# Side-chain variation in an antibody Fv modelled against a plasmid stabilization system family protein

The starting design is an antibody Fv of 225 residues, and it has no reliably predicted position on its target, a plasmid stabilization system family protein. All structures and binding outcomes described here are computational predictions, and none has been measured.

Target sequence: MSKNNFCLTVQAEQDIKDIWLYIAKGNPKAAEKIANLFEQAFLKLAANPDIGSKREDLTDKPVRFWLVYSYYIIYNPKTKPLQILRVISSYRDIKNNYL

Starting design: VH: EVTLKESGPALVKPTQTLTLTCTFSGFSLRSYTYGAGWIRQPPGKALEWLANINFIDVKRYNPSLKNRLTISKDTSKNQVVLTMTNMDPVDTATYYCARAKFGFFDVWGQGTMVTVSS VL: DIQMTQSPSSLSASVGDRVTITCLASEDIGIYLAWYQQKPGKAPKLLIYAASVLQSGVPSRFSGSGSGTDYTLTISSLQPEDFATYYCQQHKSLPYTFGGGTKVEIK

Modelled complex:
């Protein structure tokens, strides 16, 4: 069973894998660190679903954004378990198509 | 130093349920960084992935076998358990547990041979 | 399911030879390919992940290359301890799948 109060979409799992492997090619220890930071963020968001930003300038979908390092965690705050939708670089031009 | 050891029966009769346990040493399953998987290898044949459980407790199964497989993690015992129902002679194989990182397996147990015969 | 096709299925080589093993994926798997070495009666050992990243403790004579669908494992100068069976594995998407293996034998 997932860690209690959150789950990852298939795309979110793939996003995290891509980020981890990108970082690991240069620095495996940094890849481990970012994976731990994501996990801690997911636990925090599951406990406090409304702390992320709505970012209505980017999307009209009912999602929130939480910044971890240079990555946005995009999630649905109203689901139980909390649904992690995407993990995307903050340098990308985020639009509704990515959600 | 991380080691994994599979334990379970060497002989199983057709239709019985197989339960295999993987015990980790030198590594805690409470770590949020890694997961575990099970892979089998019939004698003289290629490797076949069975199941994974990742660092956030998401479980994934080989779809050709998913109705027969259950994977679980017991962090208090530092163990991962695979259950496979309705065993058949074609399931005769060496069964490996392995530590997983995002779909690849960086540390493997020595494997346990399971023979299914009547 | 993504099929992984290895070639050759076996080869004979001498110590010191350069050995090349090919793995073909049935669809684009990008960099998400791993290589394993397995000696008789032993568990597989990870050599390479992400197509080209050498696992810690693996000798530098091993290298991986490729992207898309075509991948290669190279052993630049074969050593006595390298006679084994080698497997590729895609780790892009479920179900994770392995190649059929390449047995490297002493000539």
């Amino acid at each position: 069973m997932s860690k209690n109060n959150f789950c990852l979409t298939v795309q979110a799992e793939q996003d995290i894998k891509d980020i981890w492997l990108y970082i690991a090619k240069g620095n495996p220890k940094a890849a481990e660190k970012i994976a731990n930071l994501f996990e801690q963020a997911f636990l925090k968001l599951a406990a406090n679903p409304d702390i992320g930003s709505k970012r209505e300038d980017l999307t009209d979908k009912p999602v929130r954004f939480w910044l971890v390092y240079s990555y946005y965690i995009i999630y649905n705050p109203k689901t139980k378990p909390l649904q992690i939708l995407r993990v995307i670089s903050s340098y990308r031009d985020i639009k509704n198509n990515y959600l | 130093e991380v080691t994994l050891k599979e334990s379970g029966p060497a002989l199983v009769k057709p239709t019985q349920t197989l339960t295999l346990t993987c015990t980790f040493s030198g590594f805690s399953l409470r770590s949020y960084t890694y997961g575990a998987g099970w892979i089998r290898q019939p004698p003289g044949k290629a490797l076949e992935w069975l199941a994974n459980i990742n660092f956030i407790d998401v479980k994934r199964y080989n779809p050709s076998l998913k109705n027969r497989l259950t994977i679980s993690k017991d962090t208090s015992k530092n163990q991962v358990v695979l259950t496979m129902t309705n065993m058949d002679p074609v399931d005769t194989a060496t069964y490996y547990c392995a530590r997983a990182k995002f779909g690849f397996f960086d540390v493997w147990g020595q494997g346990t041979m399971v023979t299914v015969s009547s | 399911d993504i099929q992984m096709t290895q070639s050759p299925s076996s080869l004979s080589a001498s110590v010191g030879d350069r050995v090349t093993i090919t793995c073909l994926a049935s669809e684009d798997i990008g960099i998400y390919l791993a290589w394993y070495q397995q000696k008789p009666g032993k568990a597989p050992k990870l050599l390479i992940y992400a197509a080209s990243v050498l696992q810690s403790g693996v000798p530098s004579r091993f290298s991986g290359s490729g992207s898309g669908t075509d991948y290669t494992l190279t052993i630049s100068s074969l050593q006595p301890e390298d006679f084994a069976t080698y497997y590729c594995q895609q780790h892009k998407s479920l179900p994770y799948t392995f190649g059929g293996g390449t047995k490297v034998e002493i000539k």

Residues are numbered sequentially along each chain, not by an antibody convention. Each design is made from, and compared with, the best one so far, called the incumbent.

## Light-chain His91 to Tyr

Light-chain His91, in CDR-L3, becomes the larger aromatic tyrosine. As with every residue of the starting design, its original contacts cannot be assigned. Predicted binding is reduced. The mutant's placement is also uncertain, so no contact explains the loss, and the starting design remains the incumbent.

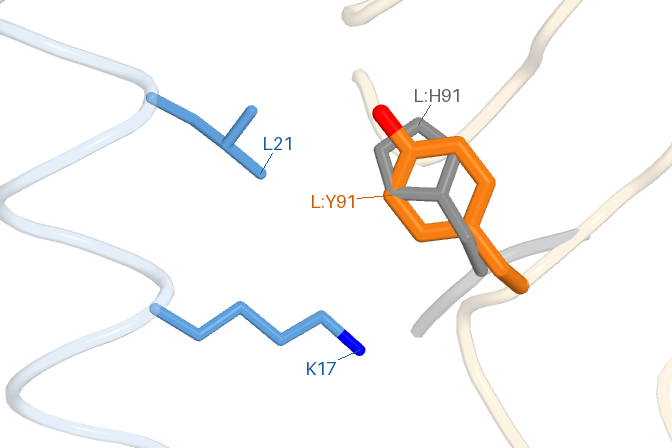
Light-chain His91 to Tyr, with the old side chain in gray, the new one in orange, and target Lys17 and Leu21 in blue. Throughout, dashed lines are the polar contacts of just the one model drawn; only those that persist from model to model count as bonds in the text.

## Heavy-chain Phe104 to Tyr

Mutating heavy-chain Phe104 to Tyr adds a hydroxyl to a CDR-H3 ring whose partners are undefined. The predicted effect is negative, and phenylalanine stays. Burying an unpaired hydroxyl can be costly, but without a dependable complex that explanation is conjecture.

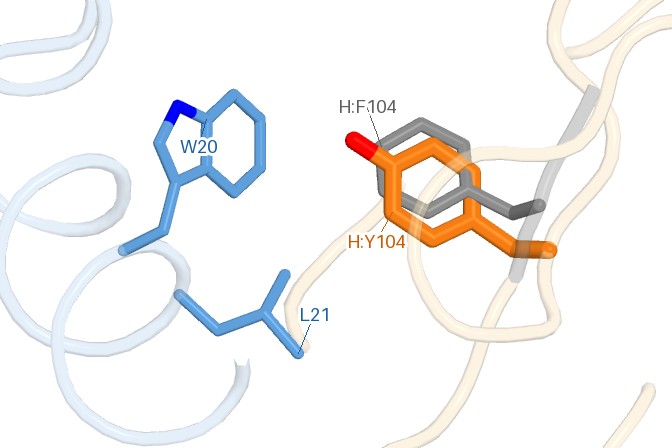
Heavy-chain Phe104 to Tyr, with target Trp20 and Leu21.

## Light-chain Ser93 to Ile

In CDR-L3, the small, polar light-chain Ser93 gives way to a branched, hydrophobic isoleucine. Predicted binding is essentially unchanged, and the mutation is not kept. The isoleucine makes no consistent contact with the target, which may be why its different chemistry matters so little.

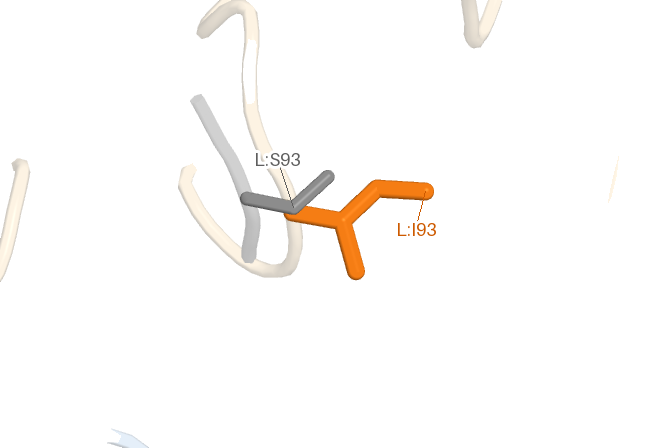
Light-chain Ser93 to Ile, with no target residue near enough to draw.

## Heavy-chain Lys59 to Arg

Heavy-chain Lys59 to Arg preserves a positive charge in CDR-H2 while spreading it over a broader group. The exchange is predicted to be tolerated, without displacing the incumbent. The arginine finds no lasting partner on the target, consistent with a peripheral position.

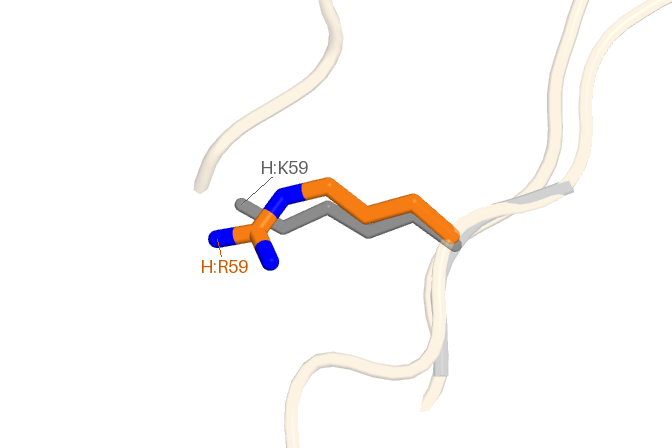
Heavy-chain Lys59 to Arg, with the old binder superimposed on the new pose and no target residue within drawing range.

## Light-chain Lys92 to Gln

Light-chain Lys92 to Gln removes a positive charge from CDR-L3 but retains a long polar side chain. This is predicted to be damaging, so lysine is retained. The charge may be useful, although neither complex is defined well enough to establish a partner for it.

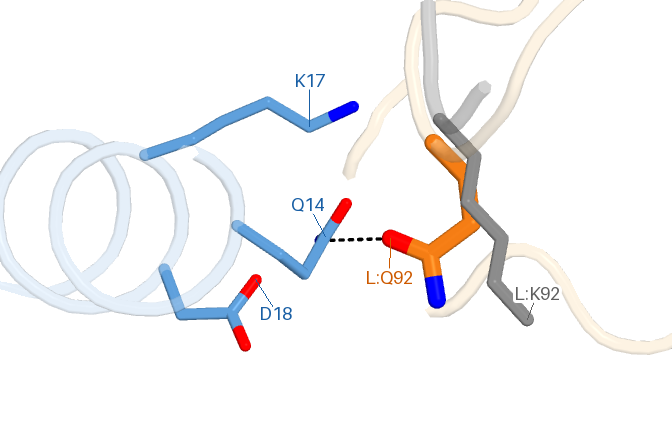
Light-chain Lys92 to Gln, with target Gln14, Lys17 and Asp18.

## Heavy-chain Phe102 to Ile and light-chain Val53 to Thr

This design pairs heavy-chain Phe102 to Ile, which removes a ring from CDR-H3, with light-chain Val53 to Thr, which makes CDR-L2 more polar. Together they reduce predicted binding, and neither is carried forward. The Fv's orientation remains unresolved, and the loss cannot be assigned to either mutation.

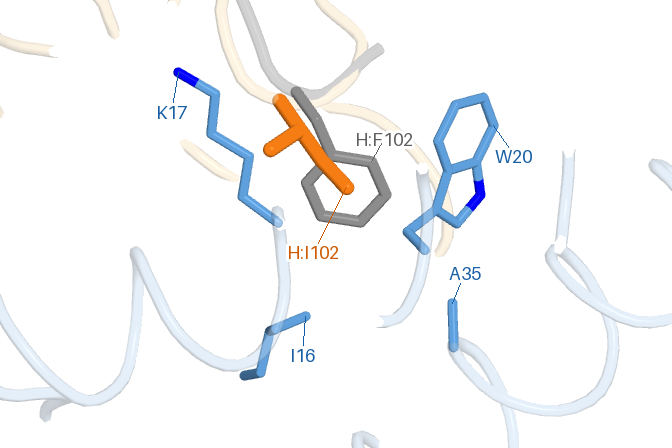
Heavy-chain Phe102 to Ile, with target Ile16, Lys17, Trp20 and Ala35.

## Heavy-chain Ile56 to Asp and light-chain Tyr49 to Gln

Heavy-chain Ile56 in CDR-H2 becomes an acidic aspartate, while light-chain Tyr49 in the framework becomes glutamine. The pair has a negative predicted effect and is discarded. Both mutations surrender nonpolar surface, a possible cause, but there is no trustworthy geometry from which to judge their separate roles.

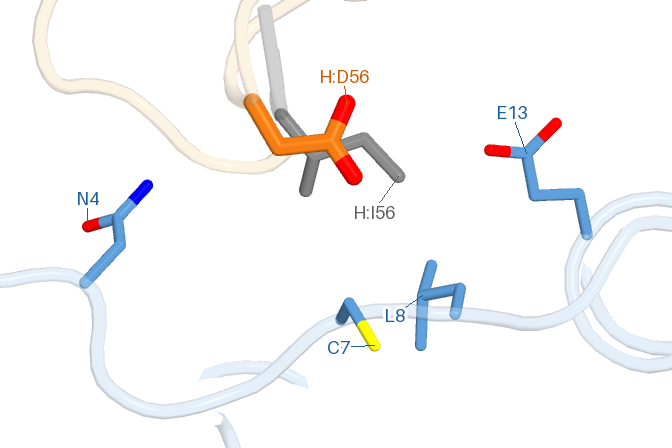
Heavy-chain Ile56 to Asp, with the old binder superimposed on the new pose, beside target Asn4, Cys7, Leu8 and Glu13.

## Heavy-chain Phe102 to Leu

Heavy-chain Phe102 now changes alone, to a leucine that is hydrophobic but lacks the flat ring. Predicted binding is reduced, leaving the starting design in place. Contacts again cannot be read, but the result suggests that hydrophobicity alone does not replace the size or shape of phenylalanine here.

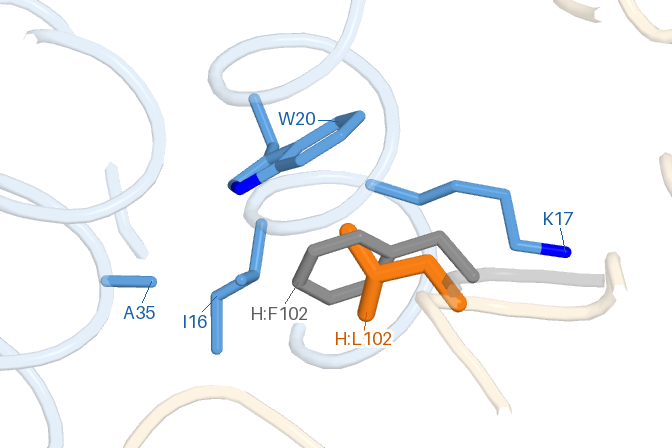
Heavy-chain Phe102 to Leu, with target Ile16, Lys17, Trp20 and Ala35.

## Heavy-chain Asp57 to Glu and Phe104 to Val

Heavy-chain Asp57 to Glu lengthens an acidic side chain in CDR-H2, and heavy-chain Phe104 to Val shrinks a hydrophobic one in CDR-H3. The combination is predicted to be damaging and is dropped. No settled arrangement emerges to explain the result or to separate the two effects.

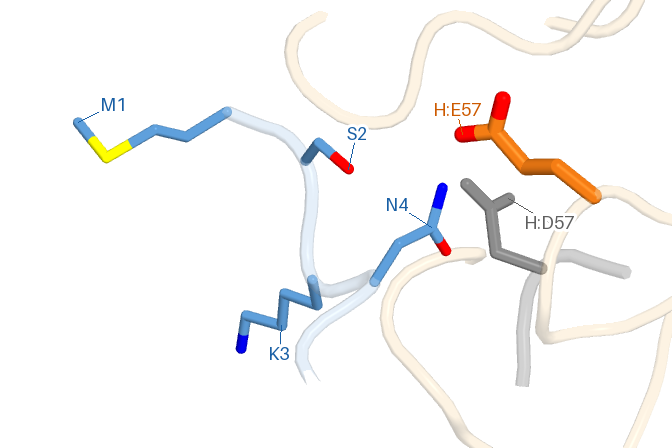
Heavy-chain Asp57 to Glu, with target Met1, Ser2, Lys3 and Asn4.

## Heavy-chain Lys101 to Arg and light-chain Ala51 to Val

Heavy-chain Lys101 to Arg, in CDR-H3, accompanies light-chain Ala51 to Val, in CDR-L2. Neither original residue has assignable contacts. Predicted binding is improved, and this design becomes the incumbent.

The Fv now takes up a defined position. Heavy-chain Arg101 lies against target Trp20 and forms a salt bridge with target Glu32, whereas light-chain Val51 only grazes target Lys25. Arginine's flat, charged group plausibly suits a site that offers both an aromatic ring and a carboxylate. The mutations arrive together, however, so the gain belongs to the pair.

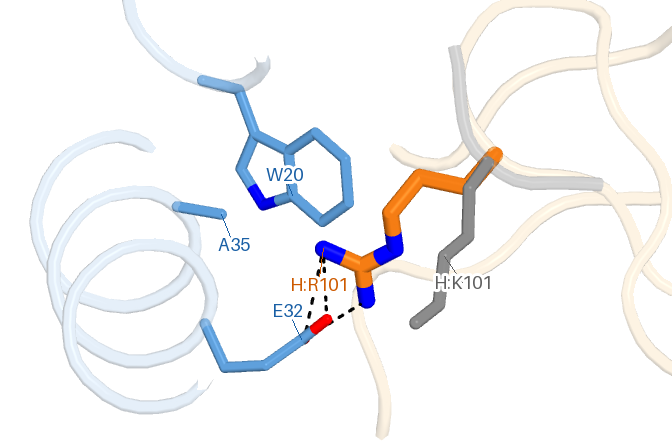
Heavy-chain Lys101 to Arg, with target Trp20, Glu32 and Ala35.

## Heavy-chain Arg101 to Thr

Heavy-chain Arg101, which engages target Trp20 and Glu32, is shortened to a neutral threonine. The predicted effect is negative, and arginine stays. Threonine still touches target Trp20, but the salt bridge disappears, and a new backbone hydrogen bond from light-chain Ala50 to target Lys25 does not compensate. A positive group that can reach target Glu32 therefore appears valuable.

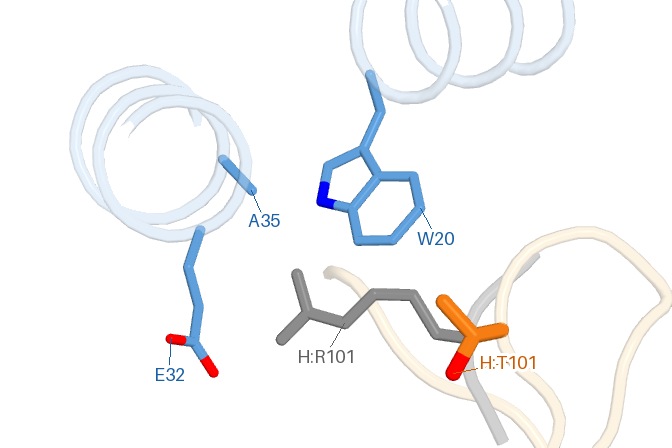
Heavy-chain Arg101 to Thr, with target Trp20, Glu32 and Ala35.

## Light-chain Val53 to Tyr

Light-chain Val53 rests against target Lys25 and is here replaced by tyrosine. Predicted binding is greatly reduced, and the incumbent stands. The mutant can no longer be placed reliably on the target. One possibility is that the ring is too large for a site that accommodates valine, though no specific clash is established.

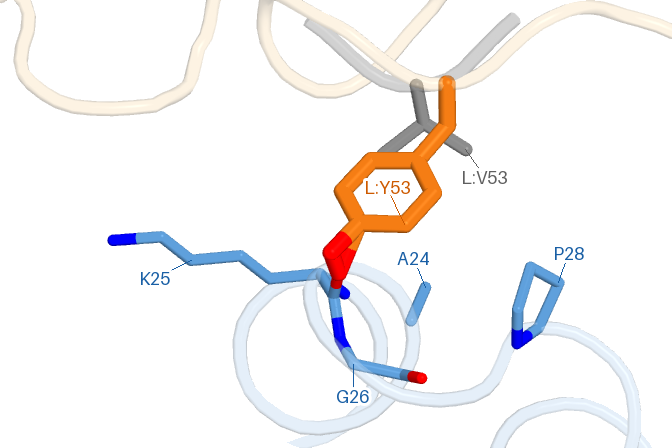
Light-chain Val53 to Tyr, with target Ala24, Lys25, Gly26 and Pro28.

## Heavy-chain Asn54 to Arg and Phe102 to Asn

Heavy-chain Asn54, a CDR-H2 residue hydrogen-bonded to target Glu13, becomes arginine. Heavy-chain Phe102, which covers target Ile16, Lys17 and Trp20, becomes asparagine. The mutations are jointly predicted to be damaging, and both are set aside.

Heavy-chain Arg54 lies along target Glu13 and forms a salt bridge with it, while heavy-chain Asn102 retains contact only with target Lys17. Lost hydrophobic packing may outweigh the new charge pair. That reading agrees with the leucine result at heavy-chain position 102, but the arginine's own effect remains unknown.

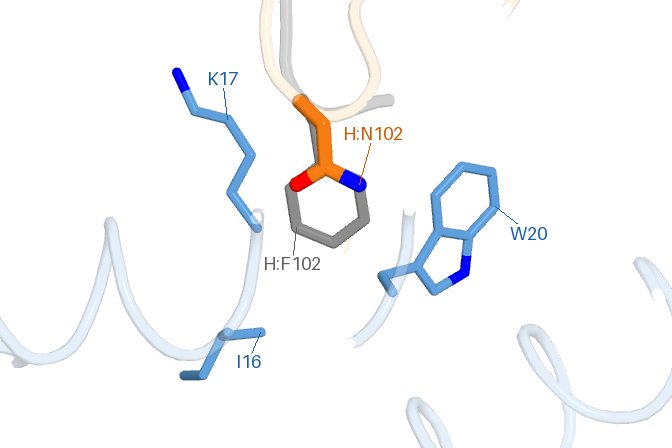
Heavy-chain Phe102 to Asn, with target Ile16, Lys17 and Trp20.

## Light-chain Tyr49 to Leu

The framework residue light-chain Tyr49, which sits against target Trp20, is mutated to leucine. Predicted binding is reduced, so tyrosine is kept. Leucine touches target Leu21 as well as Trp20, and the contacts alone thus do not explain the loss. An aromatic ring may fit the tryptophan better than a branched aliphatic group does.

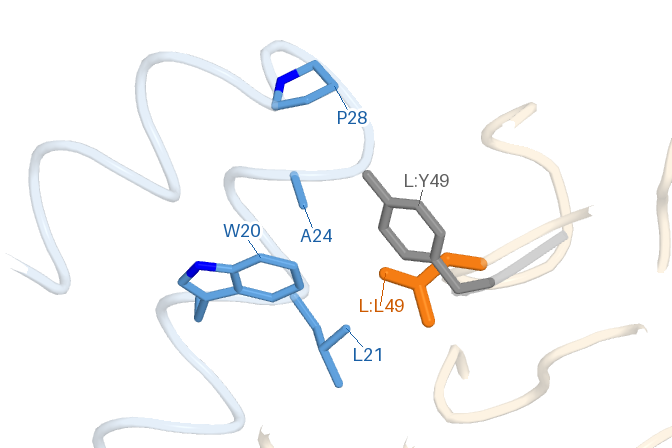
Light-chain Tyr49 to Leu, with target Trp20, Leu21, Ala24 and Pro28.

## Heavy-chain Thr33 to Lys

In CDR-H1, heavy-chain Thr33 touches target Ala35 and is exchanged for lysine. The mutation is predicted to be advantageous and joins the incumbent. The lysine runs alongside target Glu32, forms a salt bridge with it, and donates a hydrogen bond to target Asn36. Its length and charge probably let it engage polar groups on this helix that threonine cannot reach.

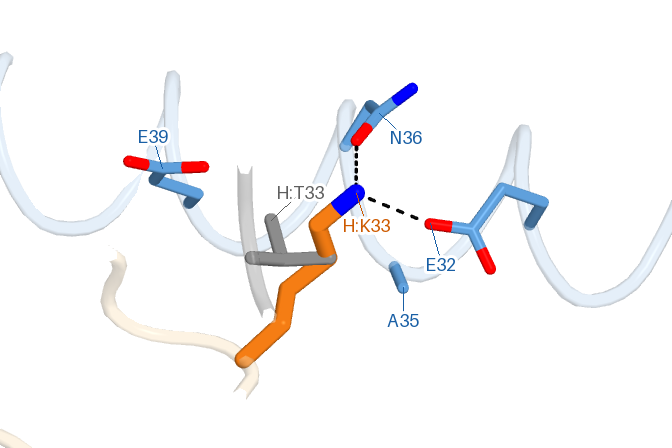
Heavy-chain Thr33 to Lys, with target Glu32, Ala35, Asn36 and Glu39.

## Heavy-chain Ala36 to Val

Heavy-chain Ala36, a CDR-H1 residue with no persistent target contact, is enlarged to valine. The predicted effect is strongly positive, making this design the incumbent.

Valine does not engage the target consistently either, but contacts change elsewhere. Heavy-chain Ser31 gains a hydrogen bond to target Glu39, and heavy-chain Tyr32 gains packing against target Leu8 and Ile16. Meanwhile, heavy-chain Lys33 loses its salt bridge to target Glu32, and heavy-chain Arg101 no longer rests on target Trp20. The benefit is presumably indirect, with the added bulk adjusting how CDR-H1 is presented.

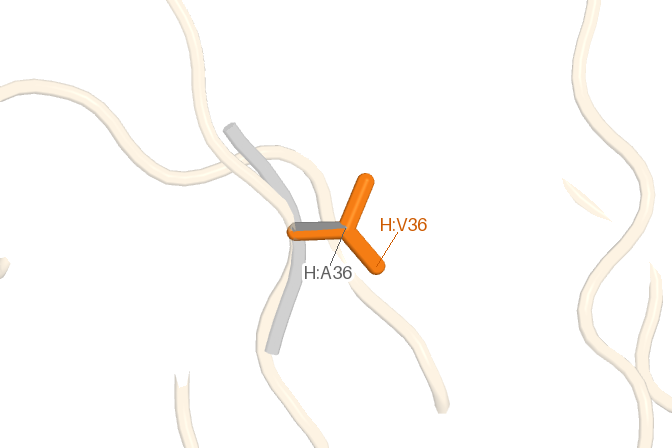
Heavy-chain Ala36 to Val, with no target residue close enough to appear.

## Heavy-chain Lys33 to Leu

Heavy-chain Lys33 now touches target Ala35, hydrogen-bonds to target Asn36 and forms a salt bridge with target Glu39. Replacing it with leucine reduces predicted binding, and lysine remains. Leucine preserves only the contact with target Ala35, much as threonine did earlier, which suggests that lysine's advantage lies in its charged tip.

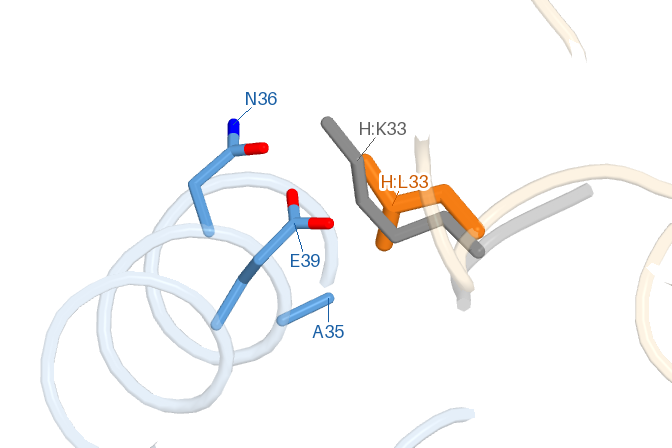
Heavy-chain Lys33 to Leu, with target Ala35, Asn36 and Glu39.

## The resulting design and its interface

The best design in the series carries heavy-chain Thr33 to Lys, Ala36 to Val and Lys101 to Arg, together with light-chain Ala51 to Val. Its predicted binding is greatly improved over the start, and its interface is modelled with confidence.

Final design: VH: EVTLKESGPALVKPTQTLTLTCTFSGFSLRSYKYGVGWIRQPPGKALEWLANINFIDVKRYNPSLKNRLTISKDTSKNQVVLTMTNMDPVDTATYYCARARFGFFDVWGQGTMVTVSS VL: DIQMTQSPSSLSASVGDRVTITCLASEDIGIYLAWYQQKPGKAPKLLIYAVSVLQSGVPSRFSGSGSGTDYTLTISSLQPEDFATYYCQQHKSLPYTFGGGTKVEIK

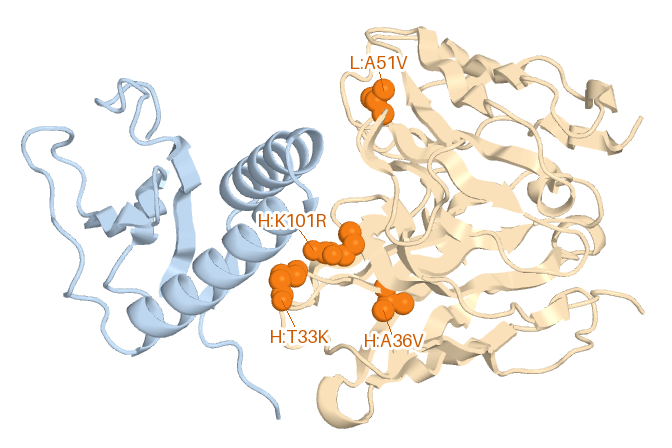
The whole final complex, with the target in pale blue, the binder in pale orange and the side chains that differ from the start as orange spheres.

The predictions favor aromatic side chains over the target's hydrophobic surfaces. Heavy-chain Phe102 and Phe104 and light-chain Tyr49 gather around target Trp20. Heavy-chain Tyr32 fits among target Phe6, Leu8, Ile16, Ala35, Glu39 and Phe42. Nearby, heavy-chain Phe55 covers target strand residues Phe6 and Leu8, and the aliphatic heavy-chain Ile56 meets target Asn4 and Cys7.

They also favor long, basic side chains opposite the target's acidic helical face, with heavy-chain Arg101 paired to target Glu32 and heavy-chain Lys33 to target Glu39. The smaller, polar heavy-chain Ser31 and Asn54 hydrogen-bond to target Glu39 and Glu13, respectively. Valine is preferred to alanine at heavy-chain position 36, apparently as support for the loop.

Along the target's other contacted helix, light-chain Tyr32 hydrogen-bonds to target Gln14 and Asp18, and light-chain His91 makes a backbone hydrogen bond to target Lys17. Target Lys25 receives packing from light-chain Ile31 and Val53 and hydrogen bonds from light-chain Ala50 and Ser52.

The predictions argue most strongly against a bulky ring at light-chain position 53. They also disfavor exchanging the aromatics around target Trp20, even heavy-chain Phe104 for tyrosine, and removing the charge at heavy-chain position 33 or 101. Tyrosine at light-chain position 91 and glutamine at 92 are likewise unfavorable, although that evidence comes only from the poorly defined starting complex.